# Mutations in a minibinder against a PadR family regulator

Target, a PadR family transcriptional regulator from a Verrucomicrobiota bacterium: MSLTSIMPPHTPIHRFGKDLTTGSYDLIVLDVLREGPAYGYEIRRRIFTQSRGTIAWQSGTLYRVLGDLERRGLVRSAWQGRRHGRQRHYYRLTSAGQRAWREQRAQWAQFSRAVNALLGL

Starting minibinder, 92 residues: EYYKQLSRVEGVFYSMREELPDALKIFKKLYKKVVERGVLDEEGVKLLKTLIDAAEKGEDLSKAISKVFNYLKKNPKKAKAFIKVFNEVLSE

A model of the two together, with the target as the first chain:
């Protein structure tokens, strides 16, 4: 079964403790939004599929992170028109968000290598 | 500003329409806190209850969401408190 055709599970798959993952949440959202603007459901789906099913967030987690990123100017949301009588709300990276992604990705690569070295991995 | 915050929260509600099992949990937690803390008057509580009822029935939530947010736009003090409670619910 293709992961790209599977809806993220309702109950999150917690393969990792929160103490290990909370610092990565910004980077994860910034990274999946590099592919282009997306609705919240699409962002959750991208996180799930690109992590090969190992990261499945609850909606509350996603919208808390998106709200924080938007308050910091790293993400912008907008309403999309009413082609079918329905408005939709999508998210995209700002220029600052793109820069933050580059910085945080580089820091994560360096940090993860350092920690792995300490742990003999 | 406050009006931009309210519009962003409305956007989140619309986004959650497509994630109904999770959305219903969030709406119910929000409803409970709104009632417990007296954040909204009787009209606001009824509108929020209507949204939850529509979600439980699997109905389209667009109209119910709009009614909640039109009410909040007309009640700035209540809207500020509502946004605070909603952000608390999102943080678990």
């Amino acid at each position: 079964m293709s992961l790209t055709s599977i809806m993220p599970p309702h109950t999150p798959i917690h393969r990792f403790g929160k103490d290990l993952t909370t610092g990565s949440y910004d980077l994860i959202v910034l990274d999946v939004l590099r592919e282009g603007p997306a609705y919240g459901y699409e962002i959750r789906r991208r996180i799930f599929t690109q992590s090969r099913g190992t990261i499945a967030w609850q909606s509350g987690t996603l919208y808390r992170v998106l709200g924080d990123l938007e308050r910091r100017g790293l993400v912008r949301s907008a309403w999309q028109g009413r082609r079918h009588g329905r408005q939709r709300h999508y998210y995209r990276l700002t220029s600052a968000g793109q820069r933050a992604w580059r910085e945080q990705r580089a820091q994560w690569a360096q940090f993860s290598r350092a920690v792995n070295a300490l742990l003999g991995l | 500003e406050y009006y931009k915050q309210l519009s962003r929260v409305e956007g989140v509600f619309y986004s959650m329409r497509e994630e109904l099992p999770d959305a219903l949990k969030i709406f119910k937690k929000l409803y409970k806190k709104v009632v417990e803390r007296g954040v909204l008057d009787e009209e606001g509580v009824k509108l929020l209850k209507t949204l939850i009822d529509a979600a439980e029935k699997g109905e389209d939530l667009s109209k119910a969401i709009s009614k909640v947010f039109n009410y909040l736009k007309k009640n700035p003090k209540k809207a500020k408190a509502f946004i605070k409670v909603f952000n608390e619910v999102l943080s678990e």

The site spanned target helices bearing Y41, R44, Y63 and E70, strands bearing W79 and R88, and the loop residues H10 and S59. Binder helix 1 made most of the contacts, assisted by helices 2 and 5. All structures and changes in binding were computed, not measured.

## Y to E at position 14, E to K at 18, E to A at 19

This variant was predicted to bind far more loosely than the starting design and had no reliable pose. Previously, binder Y14 had packed against target W79, while E18 and E19 formed salt bridges with target R88 and R44, respectively. Removing both acids from this basic patch probably hurt.

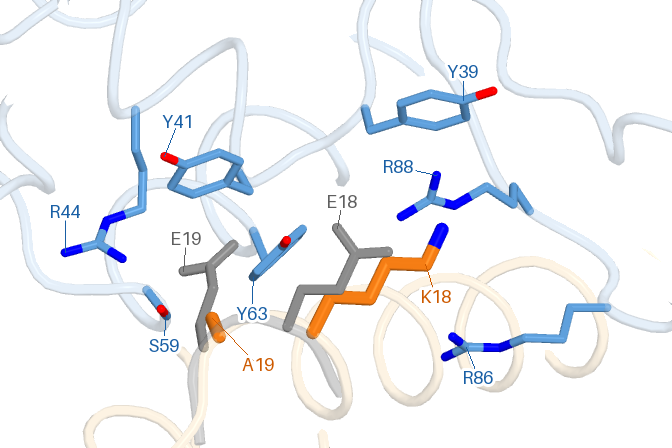
Binder E to A at 19 and E to K at 18 on the earlier pose (old side chains gray, new orange), with target Y39, Y41, R44, Y63 and R88 (blue). Here and below, any dashes link polar atoms that lie close in one sampled model; some don't hold up in repeat predictions, and the text doesn't count them.

## G to S at position 11, E to W at 18, D to A at 22

These mutations seemed to diminish predicted affinity greatly, leaving the binder's placement uncertain. Binder E18 and D22, the latter in helix 2, had paired with target R88 and R44. Neither tryptophan nor alanine could supply that charge, a possible reason for the loss.

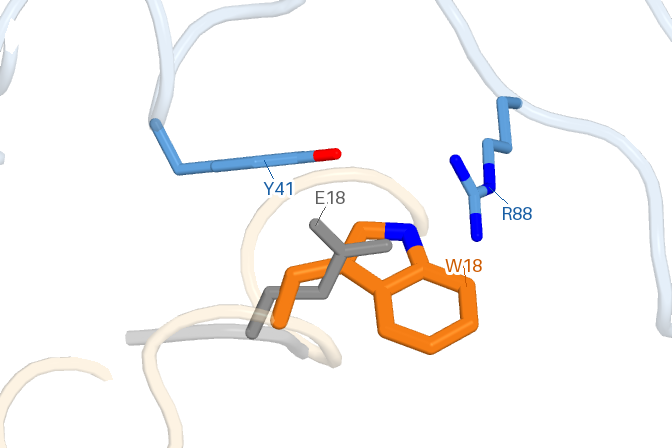
Binder E to W at 18, with target Y41 and R88.

## R to I at position 8, V to L at 12, E to D at 18

The computed verdict was stabilizing for binding, and this variant became the running best. Binder I8 gave up arginine's salt bridge to target E70 but packed against G67, E70 and R71. Binder L12 stayed on target Y63, while D18 kept the bridge to target R88 and added packing against Y39. Broader nonpolar contact may have outweighed the lost charge pair.

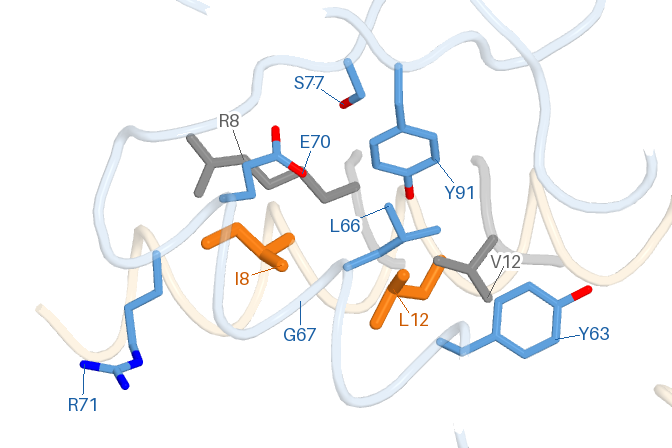
Binder R to I at 8 and V to L at 12, with target Y63, G67, E70 and R71.

## I to R at position 8, Y to F at 14, R to E at 17

This variant was predicted to bind much more loosely, with no dependable pose. Binder R17 had packed against target W79 and hydrogen-bonded to the target Q87 backbone. Losing that donor along with binder I8's packing may have contributed.

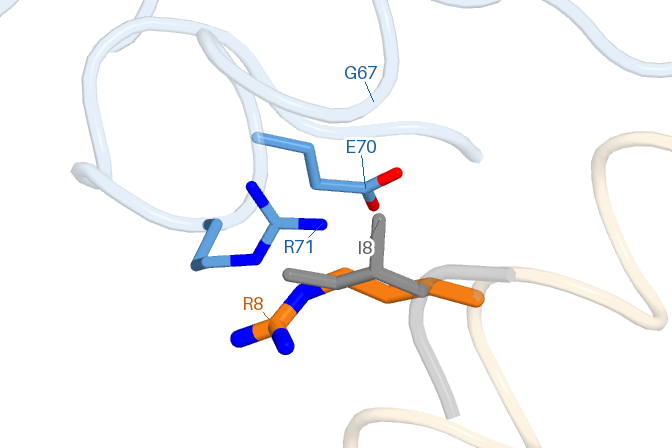
Binder I to R at 8, with target G67, E70 and R71.

## D to S at position 22, A to M at 23, E to K at 59

These mutations appeared to enhance modelled affinity and were carried forward. Binder S22 traded a salt bridge with target R44 for a hydrogen bond and packing with H10. Binder M23 reached target S59 and Y63, where alanine had made no lasting contact, plausibly extending the buried surface. Binder loop position 59 had no stable contact before or after.

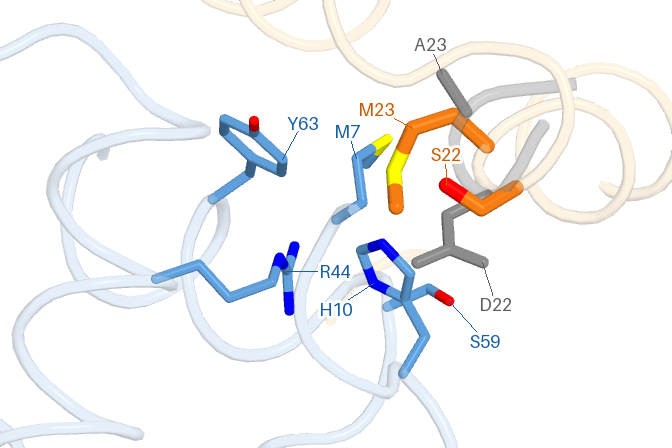
Binder D to S at 22 and A to M at 23, with target H10, R44, S59 and Y63.

## L to T at position 12, S to L at 15, E to T at 19

The prediction was strongly destabilizing for binding, and no clear pose emerged. All three original binder residues had touched target Y63; S15 also hydrogen-bonded to target Y91, and E19 paired with target R44. The replacements probably dismantled this polar network.

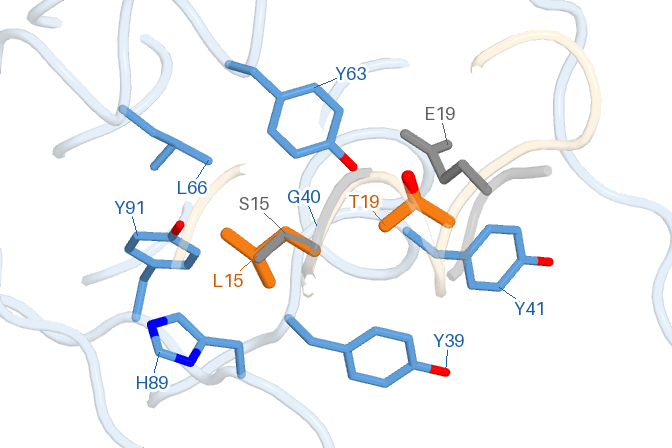
Binder S to L at 15 and E to T at 19 on the earlier pose, with target Y41, Y63 and Y91.

## I to V at position 8, L to I at 12, D to S at 18

Predicted binding was far looser than for the running best. Binder V8 touched target G67 and E70 but lost R71, and binder I12 kept only target Y63. Binder D18 had by now paired with target R86, whereas serine merely grazed target Y41 and R88. New hydrogen bonds to target H89 apparently did not compensate.

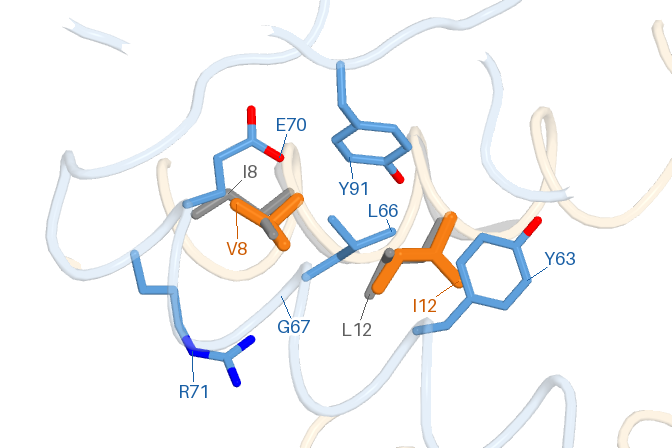
Binder L to I at 12 and I to V at 8, with target Y63, G67, E70 and R71.

## I to F at position 8, R to Y at 17, D to H at 18

This set seemed to diminish computed affinity sharply. Binder F8 spread onto target L66, R76, S77 and Y91, and binder Y17 packed against target R86. However, binder H18 lay against target Y41 without a salt bridge, and the pose shifted. The larger rings may have gained contact at the expense of overall fit.

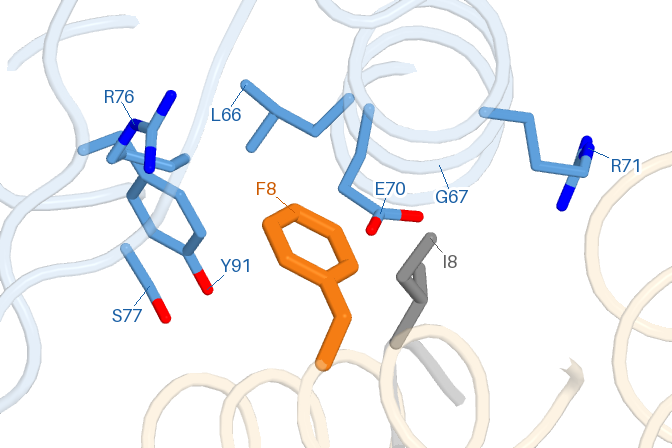
Binder I to F at 8, with target L66, E70, R76, S77 and Y91.

## G to D at position 11, Y to F at 14, S to E at 91

These mutations were modelled as highly destabilizing for binding. In a different pose, binder D11 formed salt bridges with target R86 and R88, and binder F14 sat against target R86 instead of W79. Binder position 91 still only brushed target R64. A charged side chain in place of glycine may have displaced helix 1.

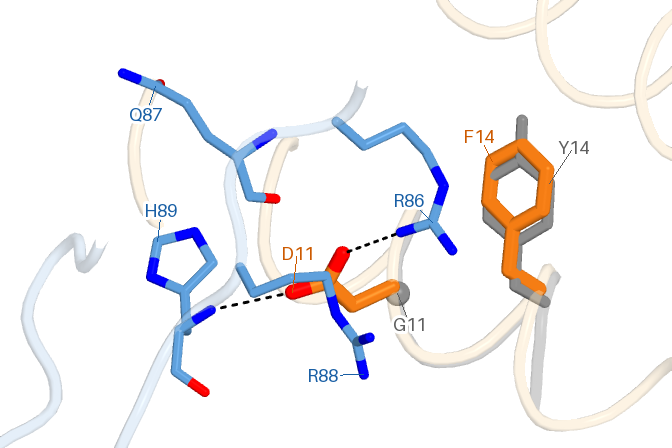
Binder G to D at 11 and Y to F at 14, the old binder overlaid on the new pose, with target R86, R88 and H89.

## G to V at position 11, Y to D at 14, D to E at 18

This variant was expected to bind far more loosely and could not be placed reliably. Binder G11 had lain close to target H89 and Y91, where valine may not have fitted. Binder D14 also lacked the ring that had met target W79.

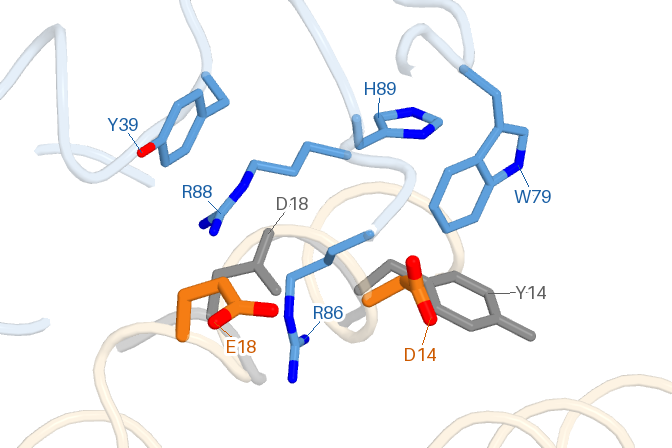
Binder D to E at 18 and Y to D at 14 on the earlier pose, with target W79, R86 and R88.

## L to F at position 12, Y to F at 14, D to E at 18

These changes appeared to diminish predicted affinity severely, leaving the pose unresolved. Binder L12 had rested against target Y63 and G67, a space perhaps too tight for phenylalanine, although the other mutations could also have contributed.

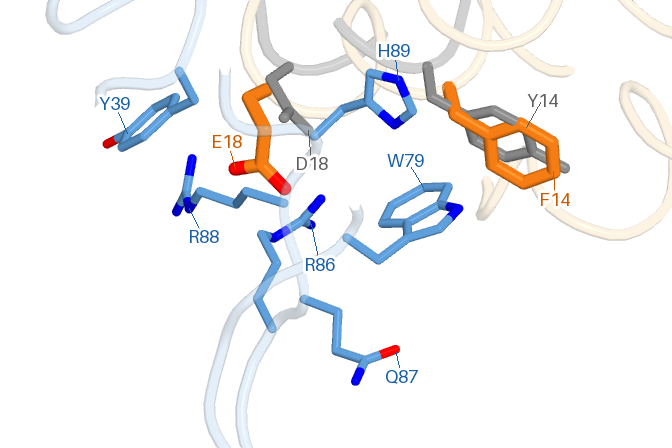
Binder D to E at 18 and Y to F at 14 on the earlier pose, with target W79, R86 and R88.

## Q to Y at position 5, D to F at 18, S to T at 22

The computed effect was strongly destabilizing for binding, without a trustworthy pose. Binder Q5 had touched target R71, and S22 had hydrogen-bonded to target H10. The clearest chemical loss was binder D18's charge, which had complemented target R86, but its role was not isolated.

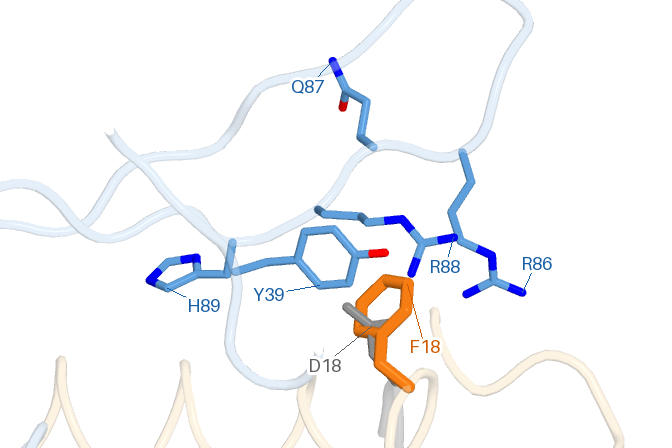
Binder D to F at 18 on the earlier pose, with target Y39, R86 and R88.

## S to K at position 7, Y to N at 14, R to Q at 17

This variant was predicted to bind more tightly and became the running best. Binder R17 had sat near target R86, so neutral glutamine, which only grazed target W79, may have relieved repulsion. Binder N14 kept contact with target W79 and added H89; binder position 7 remained without a stable contact. Binder S15 exchanged hydrogen bonds to target Y63 and Y91 for one to the G40 backbone.

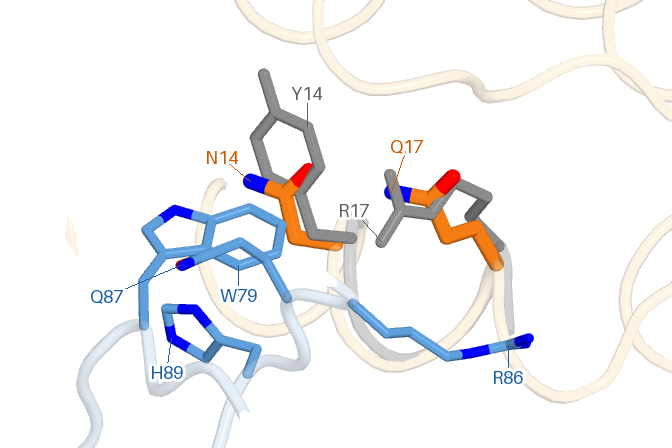
Binder R to Q at 17 and Y to N at 14, with target W79, R86 and H89.

## L to F at position 12, S to T at 62, L to I at 90

These mutations seemed to diminish modelled affinity greatly, and no convincing pose remained. Binder L90, in helix 5, had packed against target G60, Y63 and R64, while S62, in helix 4, scarcely met target W79. Crowding by binder F12 or altered branching at 90 may have disturbed packing around target Y63.

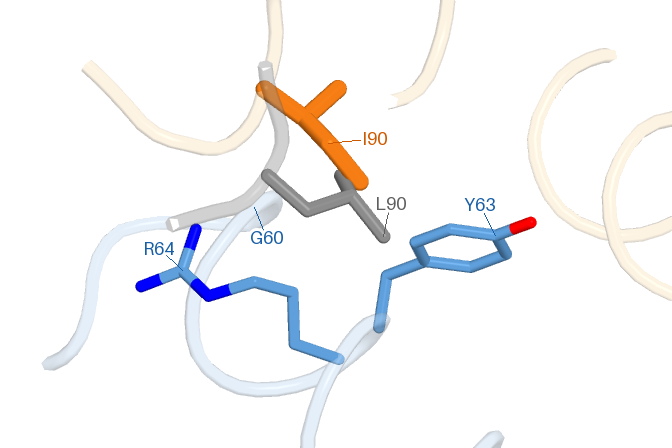
Binder L to I at 90, with target G60, Y63 and R64.

## I to V at position 8, L to F at 12, S to A at 15

The predicted verdict was highly destabilizing for binding, with placement uncertain. Binder A15 lacked serine's hydroxyl beside target G40, and V8 offered less surface to target E70 and R71. Another large loss with binder F12 strengthened the suspicion of crowding.

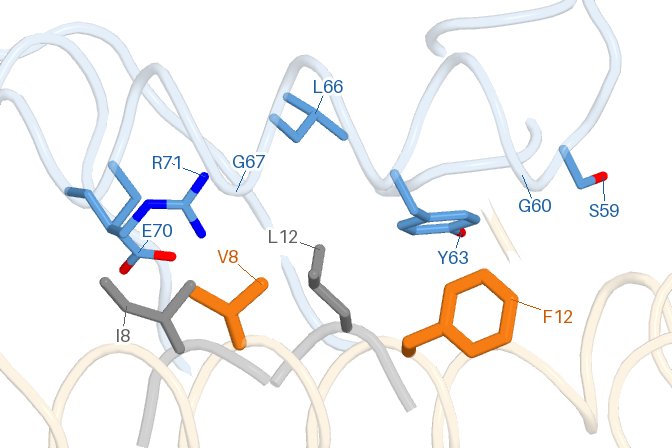
Binder L to F at 12 and I to V at 8, with target Y63, G67, E70 and R71.

## S to F at position 15, S to H at 22, S to Y at 91

Modelled binding was much looser, and the pose was undetermined. Binder S15 and S22 had hydrogen-bonded to target G40 and H10, respectively, and bulky rings probably suited these close approaches poorly. Binder S91 had hardly touched the target.

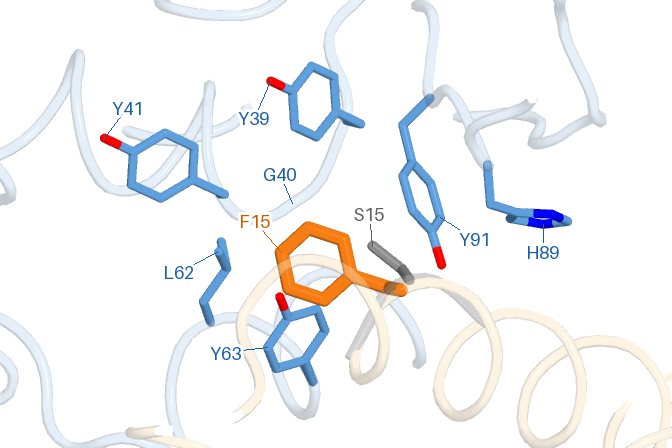
Binder S to F at 15 on the earlier pose, with target G40, Y63 and Y91.

## M to E at position 23, I to M at 26, S to G at 62

This combination appeared to diminish predicted affinity substantially. Binder E23 gained a salt bridge with target R44 and a hydrogen bond to S59, but methionine's packing against target Y63 disappeared, as did binder S22's contacts with target H10. Binder M26 stayed on target S59, and binder G62 made no lasting contact. The new polar pairs apparently could not replace what was lost.

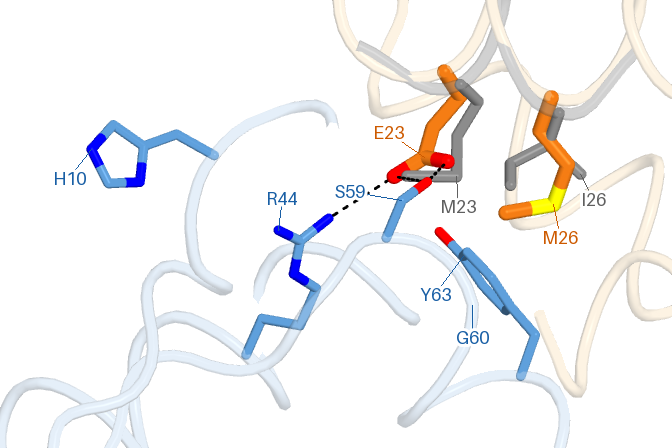
Binder M to E at 23 and I to M at 26, with target H10, R44, S59 and Y63.

## The final design and what the target favors

The best design overall was: EYYKQLKIVEGLFNSMQDELPSMLKIFKKLYKKVVERGVLDEEGVKLLKTLIDAAEKGKDLSKAISKVFNYLKKNPKKAKAFIKVFNEVLSE

It carried I8, L12 and D18, then S22, M23 and K59, then K7, N14 and Q17. It was predicted to bind far better than the start, with a confidently modelled interface.

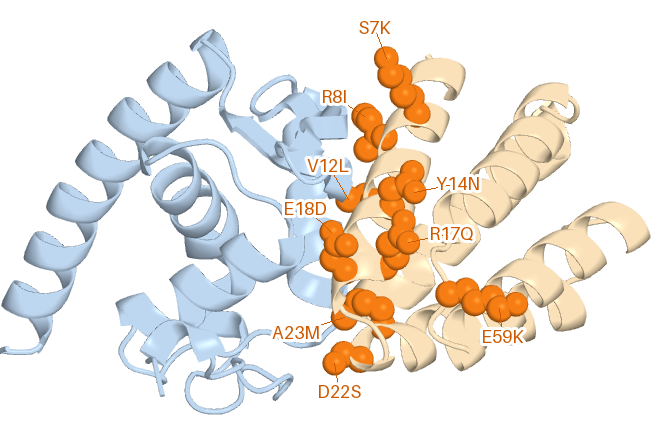
The final complex, with the target pale blue, the binder pale orange and mutated side chains as orange spheres.

Because mutations came in groups, individual preferences remained inferences. The predictions favored nonpolar binder side chains around target Y63, supplied by L12, M16, M23 and L90, flanked by binder I8 against target E70 and R71 and binder I26 against target S59. They favored acids at binder positions 18 and 19, facing target R88 and R44, and small polar serines at 15 and 22, facing target G40 and H10. Near target W79, neutral amides at binder positions 14 and 17 were part of the preferred combination.

The predictions disfavored variants that removed the acid at binder position 18 or 19, replaced G11 or S15, or introduced phenylalanine at 12 or glutamate at 23. Extra salt bridges or aromatic contacts brought no predicted benefit when the pose moved or existing packing was lost.